# Antibody edits at the surface of FabZ

The target is the 3-hydroxyacyl-ACP dehydratase FabZ from Entomospira.

Target sequence: MNNIEELIPHRKPFLMVDALTKADKDGCIGERTFHIEEFYFAGHFPEYPVVPGVLLVEALAQCGGAGAREAALVGDDQLFFLAQIESAKFRKQVRPGDTVRYEVTHLRAGGPLLKQSGKVFLGDEVAVEATWTCIAGPKLGS

Starting Fv, with heavy (HC) and light (LC) chains each numbered sequentially: VH: EVQLQQSGAELVKPGASVKLSCTASGFTIASHFMHWVKQRPEQGLEWIGRIIRWYGETKYDPKFQGKATITADTSSNTAYLQLSSLTSEDTAVYYCARLRPPAYWGQGTTLTVSS VL: DIVLTQSQKFMSTSVGDRVSVTCKASQNVRFYVAWYQQKPGQSPKALIYSASNRYSGVPDRFTGSGSGTDFTLTISNVQSEDLAEYFCQQYSSVVRTFGGGTKLEIK

Computed backbone of the complex, before any changes:
């Protein structure tokens, strides 16, 4: 049982961050190992399994949300939903067995918006770069 | 102003059960992890478990499985800790808390188990 | 279980001094460490989260540091009101554990 489940509402099979290794008001770092048993490898692609690029952007957003929550930049009673992916570049494939590092920078955190940029690293190489914006849903219990 | 107000001191006999309460004001407990912590002078602070009604999740330290039951009532904004089959080892001060920033602790409830 | 060891159970100091309270984890807890202050007869009060971040309203003289297994709470320019017991806590796992505490006495 890891601490990520206290920071974001995501659960298996759609939880794509194993742990945060750093979190502050400027950004965060997370990590994840991808396993062949994950649901999307059966179909993406049956004889050439790779992590779908859009799920790596999702993983960055999960990492960014967890980091923002840990650093108290957003309230514990707020859900955030992806509203826009401003840019994404996919440079290298991530495969079953790979361990990646997420590096996220908080660009804006205030009011209903959480805007971030980030990179997915394989070792020292950038596999994905993205900039995205999340928007707050209704506060729970209001 | 956020407050966690706990129920009053309890004196109970071994073998009985007790239900301690923790009422929140200034926030809605349903969307927050609510924790219970036991404190004894010689054993220090021990985490019992947590609940969040939003996700329908309750987790316990294995040491308290079967001893403790954590529940919450969203209509009264109150979390509960029930302790069963009480022994002298259950004599302690029990705190409820929100442990994520900003953190808040209740004032504590003293439970004394004595024959 | 992740065991947190505070090797100094008691510490004595004077107003104006600098003291360091140490905490060692039995395994890597990354930055998931909080520090609490408990004054006699009171509930714990949160000082530090994420190893080094002060809670709002906590004086700048309280500084948290460390990562992995070794953590330190440093109190600079100690004040008389800092008389308390100080606990570290890890939240790397769902099951939280606490250090045994360090009682700080002010002469």
């Amino acid at each position: 049982m890891n601490n990520i489940e206290e920071l974001i509402p995501h659960r298996k099979p759609f939880l794509m961050v194993d742990a945060l290794t750093k979190a502050d008001k400027d950004g965060c770092i997370g990590e994840r190992t991808f396993h062949i048993e994950e649901f999307y490898f059966a179909g993406h692609f049956p004889e050439y399994p790779v992590v779908p690029g859009v799920l790596l952007v999702e993983a960055l957003a999960q990492c960014g949300g967890a980091g923002a929550r840990e650093a108290a930049l957003v309230g514990d009673d707020q859900l955030f939903f992806l509203a826009q992916i401003e840019s994404a570049k996919f440079r290298k494939q991530v495969r079953p067995g790979d361990t990646v590092r997420y590096e996220v920078t908080h660009l804006r955190a205030g009011g209903p918006l959480l805007k971030q940029s980030g990179k997915v690293f394989l070792g020292d190489e950038v596999a994905v770069e993205a900039t995205w914006t999340c928007i707050a849903g209704p506060k729970l219990g209001s | 102003e956020v407050q966690l107000q706990q129920s009053g001191a309890e004196l109970v006999k071994p073998g009985a059960s007790v239900k301690l309460s923790c009422t929140a004001s200034g926030f809605t407990i349903a969307s927050h992890f609510m924790h219970w912590v036991k404190q004894r002078p010689e054993q220090g602070l021990e985490w019992i478990g947590r609940i969040i009604r939003w996700y329908g999740e309750t987790k316990y330290d294995p040491k308290f499985q079967g001893k403790a039951t954590i529940t919450a009532d969203t209509s009264s904004n109150t979390a509960y800790l029930q302790l069963s089959s009480l022994t002298s080892e259950d004599t302690a001060v029990y705190y409820c808390a929100r442990l994520r920033p900003p953190a808040y602790w209740g004032q504590g409830t003293t439970l004394t188990v004595s024959s | 279980d992740i065991v947190l060891t505070q090797s100094q159970k008691f510490m004595s100091t004077s107003v104006g001094d600098r003291v360091s309270v140490t905490c060692k984890a039995s395994q890597n807890v990354r930055f998931y460490v909080a520090w609490y202050q408990q004054k006699p007869g009171q509930s714990p009060k949160a000082l530090i989260y994420s190893a080094s971040n002060r809670y709002s309203g906590v004086p700048d003289r309280f500084t948290g540091s460390g990562s992995g297994t070794d953590f330190t709470l440093t109190i600079s320019n100690v004040q008389s009101e800092d008389l308390a017991e100080y606990f570290c806590q890890q939240y790397s796992s769902v099951v939280r554990t606490f250090g045994g505490g360090t009682k700080l006495e002010i002469k």

All structures and binding outcomes described here come from computational prediction, and none was measured.

## Round 1: HC Y55L

What happens when the tyrosine at HC 55, in CDR-H2, becomes leucine?

Prediction: The modelled interaction gets stronger. The tyrosine rests against target loop residues P9 and R11, whereas the leucine lies against P9 alone. HC W54 now also reaches P9, and HC R100 settles against target D76. A compact nonpolar side chain may suit the proline ring while leaving its neighbor room to approach. This design becomes the parent.

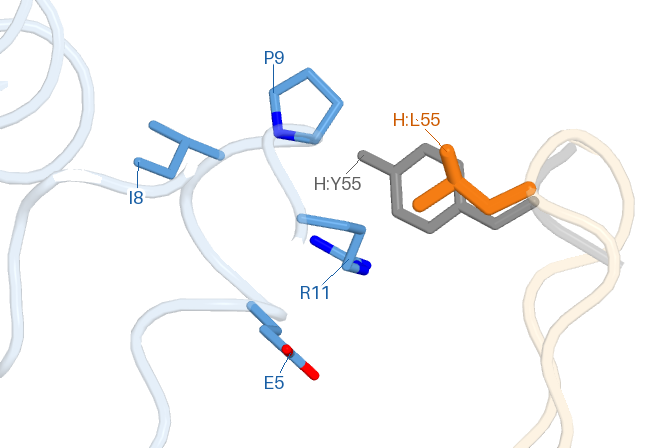
HC Y55L beside target E5, I8, P9 and R11, with the old side chain in gray, the new one in orange and target residues in blue. These views use one predicted model apiece and draw its polar contacts as dashes; the text counts only contacts that most of the models share.

## Round 2: HC H35R

How does the design fare with arginine replacing HC H35 in CDR-H1?

Prediction: It is expected to be a much weaker binder. The histidine only grazes target E6, and with arginine the complex cannot be placed reliably. A positive charge near a glutamate looks attractive, but this position usually lies close to where the antibody chains meet, and a long, charged side chain may not fit. The parent is kept.

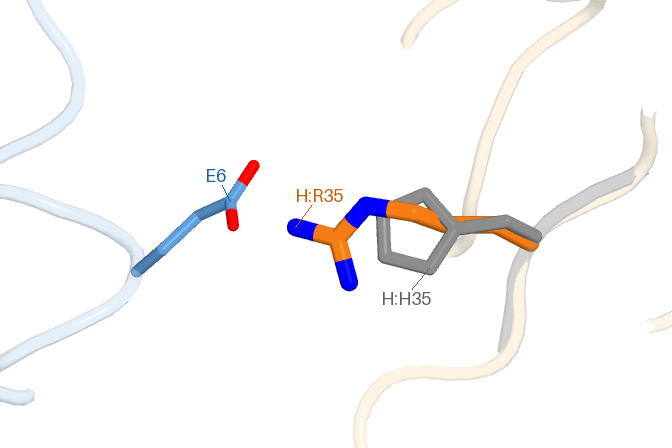
HC H35R near target E6, with the variant overlaid on the parent's pose.

## Round 3: LC F31L and LC V94I

What follows from pairing F31L in CDR-L1 with V94I in CDR-L3?

Prediction: The modelled interaction gets far weaker. In the parent, LC F31 covers the target strand from L20 to A23 and also meets target E70. LC V94 sits against target M1, with a hydrogen bond between their backbones. The variant has no dependable binding geometry. Leucine may cover the strand less well than a flat ring, though the isoleucine could also be responsible. Neither edit is kept.

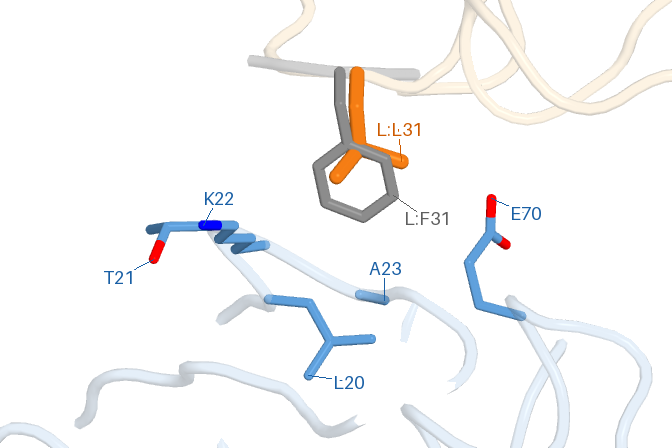
LC F31L with target L20, T21, K22, A23 and E70.

## Round 4: LC Y91S

What is the effect of exchanging LC Y91, in CDR-L3, for serine?

Prediction: A weaker binder is expected. The tyrosine leans on target helix residue E70 and hydrogen-bonds to it, while its backbone bonds to target N3. Serine merely brushes N3. Both side chains carry a hydroxyl, but the ring is probably needed to deliver that group to the glutamate. The tyrosine stays.

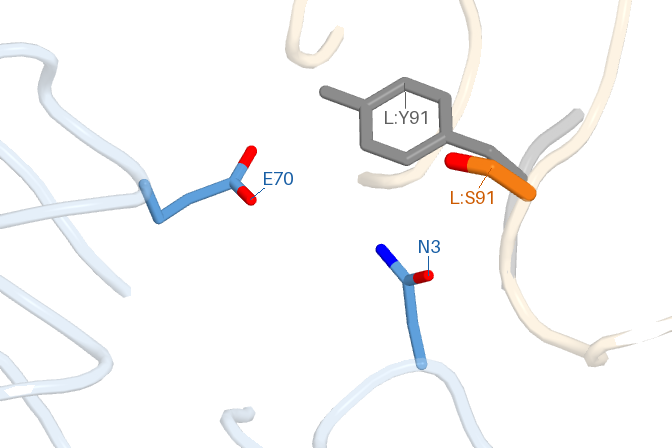
LC Y91S with target N3 and E70.

## Round 5: HC R100F

How does the interface respond to phenylalanine in place of HC R100 in CDR-H3?

Prediction: The modelled interaction becomes much weaker. The arginine forms salt bridges with target E70 and D76, hydrogen-bonds to the backbone of target R69, and lies against L7 and D76. With phenylalanine, no trustworthy pose emerges. The ring offers nonpolar surface but neither charge nor hydrogen-bond donors, which probably leaves this acidic site poorly matched. The parent is unchanged.

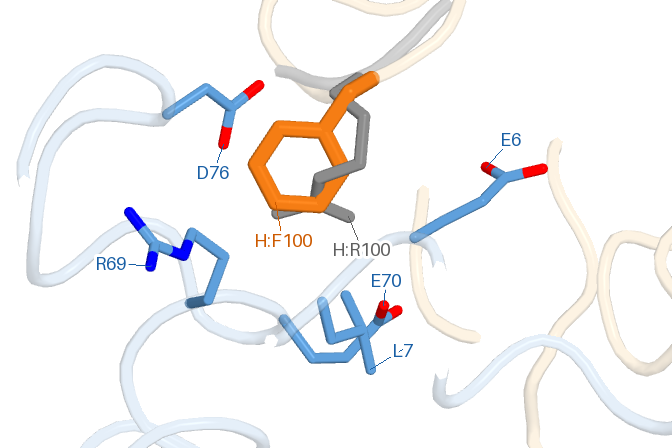
HC R100F overlaid on the parent's pose, with target E6, L7, R69, E70 and D76.

## Round 6: HC T28N

What does asparagine do in place of HC T28 in CDR-H1?

Prediction: The modelled interaction stays about the same. Threonine rests on target G141, near the C-terminus, and asparagine instead hydrogen-bonds to that residue's backbone. At a probably exposed edge, where water competes for hydrogen bonds, the trade may be worth little. The edit is not carried forward.

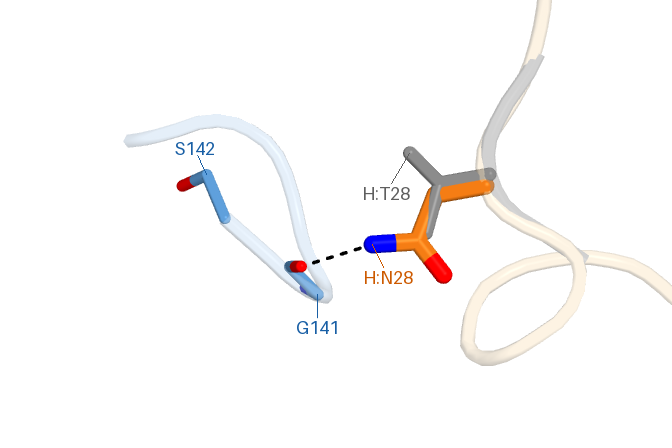
HC T28N beside target G141 and S142.

## Round 7: LC S93N

What changes when LC S93, in CDR-L3, becomes asparagine?

Prediction: The variant is expected to bind about as well as the parent. Serine skims target M1 and N2, and asparagine extends that faint contact to N3. Neither engages the target firmly, which may explain the indifference. The parent keeps its serine.

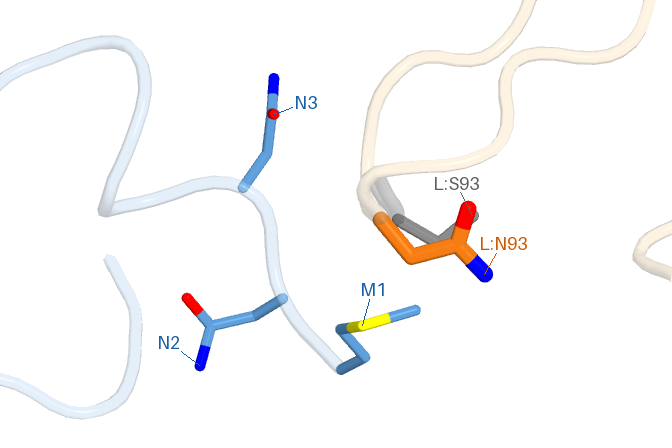
LC S93N beside target M1, N2 and N3.

## Round 8: HC R50S and LC Y32K

What comes of combining HC R50S in CDR-H2 with LC Y32K in CDR-L1?

Prediction: The modelled interaction weakens. HC R50 lies against target E6 and forms a salt bridge with it, whereas serine makes no lasting contact. LC Y32 sits against target N3 and L20, hydrogen-bonding to N3 and to the L20 backbone. Lysine keeps a bond to N3 and adds a salt bridge to target E70, but gives up L20. LC Y91 also stops resting on E70. The new charge pair apparently cannot offset these losses, although the two edits cannot be judged separately. Both are dropped.

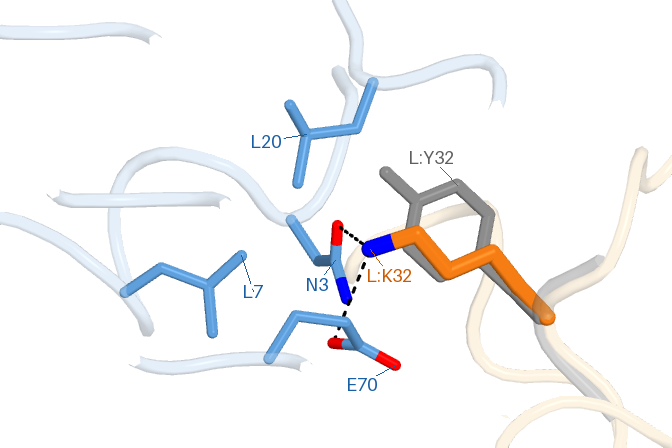
LC Y32K with target N3, L7, L20 and E70.

## Round 9: HC S31G and LC S92F

How do HC S31G in CDR-H1 and LC S92F in CDR-L3 perform together?

Prediction: The design is expected to be a stronger binder. LC F92 keeps the serine's backbone hydrogen bond with target N3, adds one from its backbone to target N2, and lies against N2. At HC 31, the serine's contact with target L140 gives way to light touches on D77, L140 and G141.

Elsewhere, HC H32 gains a hydrogen bond to target D77 and HC E57 settles against target R11, while HC W54 leaves target P9 and L79. The benefit could come from fuller contact with the target's N-terminus, from room freed by glycine, or from both. The pair enters the parent.

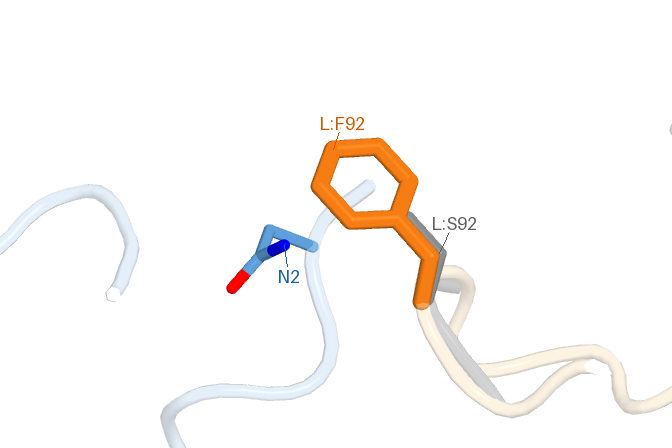
LC S92F beside target N2.

## Round 10: LC F31W

What is the result of placing tryptophan at LC 31?

Prediction: A far weaker binder is expected. Tryptophan still covers target L20, T21 and K22, but it loses A23 and hydrogen-bonds to E70 instead of resting on it. The heavy chain's contacts shift too. HC H32 loses its bond to target D77, HC E57 loosens against R11, and HC P101 leaves A72. In exchange, HC T28 meets target G141 and HC W54 regains P9 and L79.

The larger ring may shift how the whole antibody sits. Together with round 3, this suggests a site closely fitted to phenylalanine, which the parent retains.

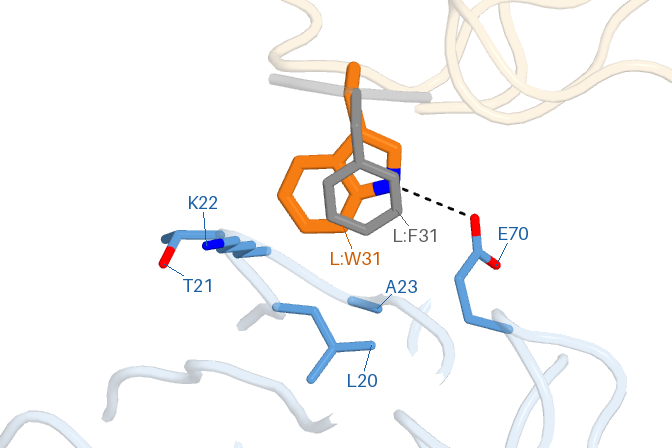
LC F31W with target L20, T21, K22, A23 and E70.

## Round 11: HC H32Y

How does tyrosine compare with histidine at HC 32 in CDR-H1?

Prediction: The modelled interaction gets weaker. Both residues lie against target D77 and hydrogen-bond to it, and tyrosine also reaches D76. HC T28 picks up target G141 and HC W54 picks up P9 and L79, while HC P101 loses A72. These mostly added contacts do not readily explain the decline, though the longer side chain may crowd the acidic loop. Histidine stays.

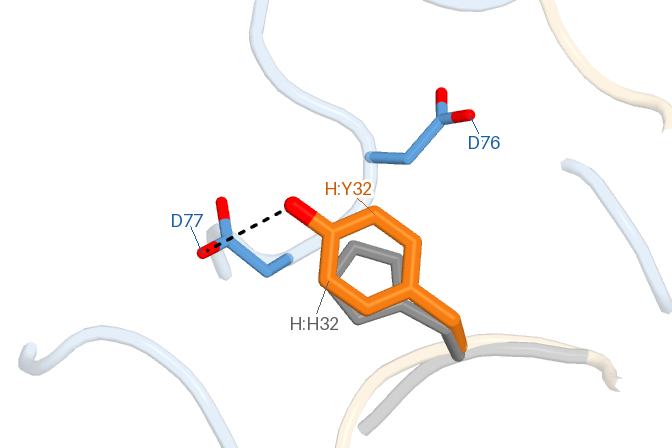
HC H32Y with target D76 and D77.

## Round 12: HC W54F and LC R30Y

What happens with HC W54F in CDR-H2 alongside LC R30Y in CDR-L1?

Prediction: The modelled interaction strengthens. HC F54 lies on target L140 and G141, as the tryptophan does. LC Y30 keeps the arginine's contact with target T21 but lacks its salt bridge to target E31. HC L55 regains contact with target P9, and HC R50 sits less closely against target E6.

The smaller ring may let CDR-H2 seat better, but the contacts offer no clear explanation and neither edit can be credited alone. The E31 salt bridge appears dispensable in this combination. Both edits join the parent.

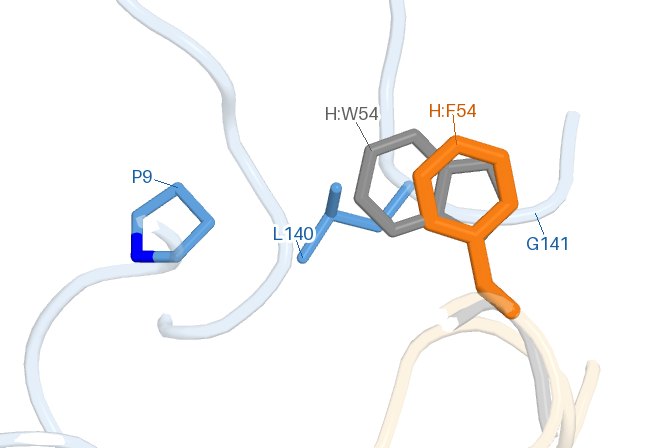
HC W54F with target P9, L140 and G141.

## Round 13: HC F54G and LC F31M

Where does the design stand with glycine at HC 54 and methionine at LC 31?

Prediction: It is expected to be a much weaker binder. In the parent, HC F54 covers target L140 and G141, while LC F31 spans target L20 to A23 and E70. Without these rings, the predicted pose is uncertain. Glycine offers no side chain, and flexible methionine may be a poor substitute for a flat surface, so either edit could be the cause. The parent keeps both phenylalanines.

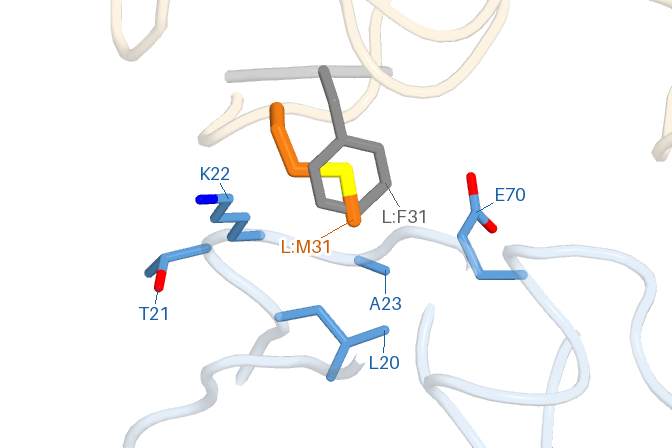
LC F31M with target L20, T21, K22, A23 and E70.

## Round 14: HC L55Q and HC E57I

What do L55Q and E57I, both in CDR-H2, do together?

Prediction: The modelled interaction gets far weaker. HC L55 rests on target P9, and HC E57 lies against target R11 and forms a salt bridge with it, despite the like charge of target E5 nearby. Neither replacement holds a persistent contact. HC H32 also loses its bond to target D77, HC R50 loses its bond to N3, and HC R100 draws away from E6. HC A30 gains contact with target G141, and LC Y32 with N3.

The pair puts a polar group by the proline and a nonpolar one by the arginine, probably mismatching both, though their separate effects are unknown. Neither edit is kept.

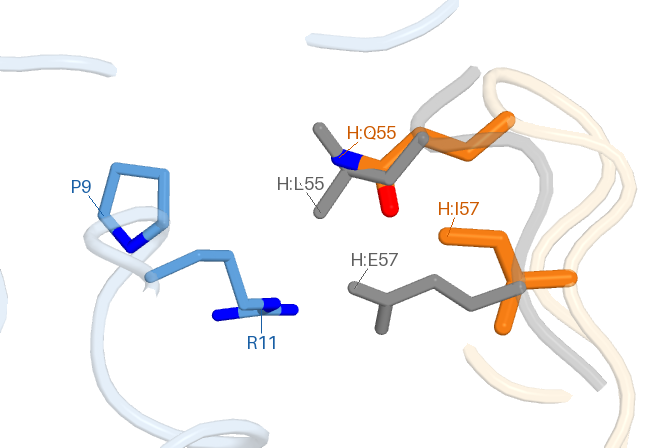
HC E57I and HC L55Q with target P9 and R11.

## The resulting design

The best design is the parent from round 12, carrying HC S31G, W54F and Y55L with LC R30Y and S92F. Its interface is predicted with confidence, and it is expected to be a far stronger binder than the starting antibody.

Final sequence: VH: EVQLQQSGAELVKPGASVKLSCTASGFTIAGHFMHWVKQRPEQGLEWIGRIIRFLGETKYDPKFQGKATITADTSSNTAYLQLSSLTSEDTAVYYCARLRPPAYWGQGTTLTVSS VL: DIVLTQSQKFMSTSVGDRVSVTCKASQNVYFYVAWYQQKPGQSPKALIYSASNRYSGVPDRFTGSGSGTDFTLTISNVQSEDLAEYFCQQYFSVVRTFGGGTKLEIK

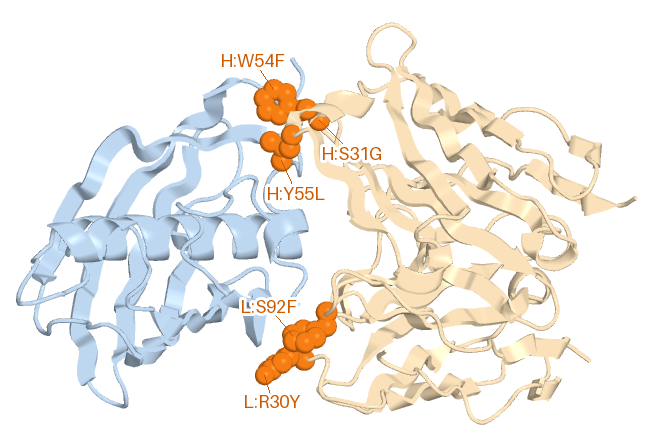
The whole final complex, with the target in pale blue, the binder in pale orange and side chains that differ from the start as orange spheres.

## What this target wants from a binder

The predictions favor positive charges and hydrogen-bond donors facing the target's acidic residues. HC R100 pairs with target E70 and D76, and LC Y91 and S50 also bond to E70. HC R50 and the untested LC R96 pair with target E6, while HC H32 suits target D77 better than tyrosine does. Target R11 is matched by the negative charge of HC E57.

For packing, they favor moderately sized nonpolar side chains: phenylalanine at LC 31 on the target's L20 to A23 strand, and leucine at HC 55 on target P9. LC Y32 adds a bond to the target L20 backbone, and the CDR-L3 backbone holds the target's N-terminus. HC G31 with LC F92, and HC F54 with LC Y30, are supported only as pairs. HC 28 and LC 93 tolerate asparagine without gain.

The predictions argue against replacing LC F31, removing the charge at HC 100, shortening LC Y91 or placing arginine at HC 35. They also disfavor the paired losses of HC R50 and LC Y32, and of HC L55 and E57. An added hydrogen bond or salt bridge appears to be worth little if it disturbs the surrounding fit.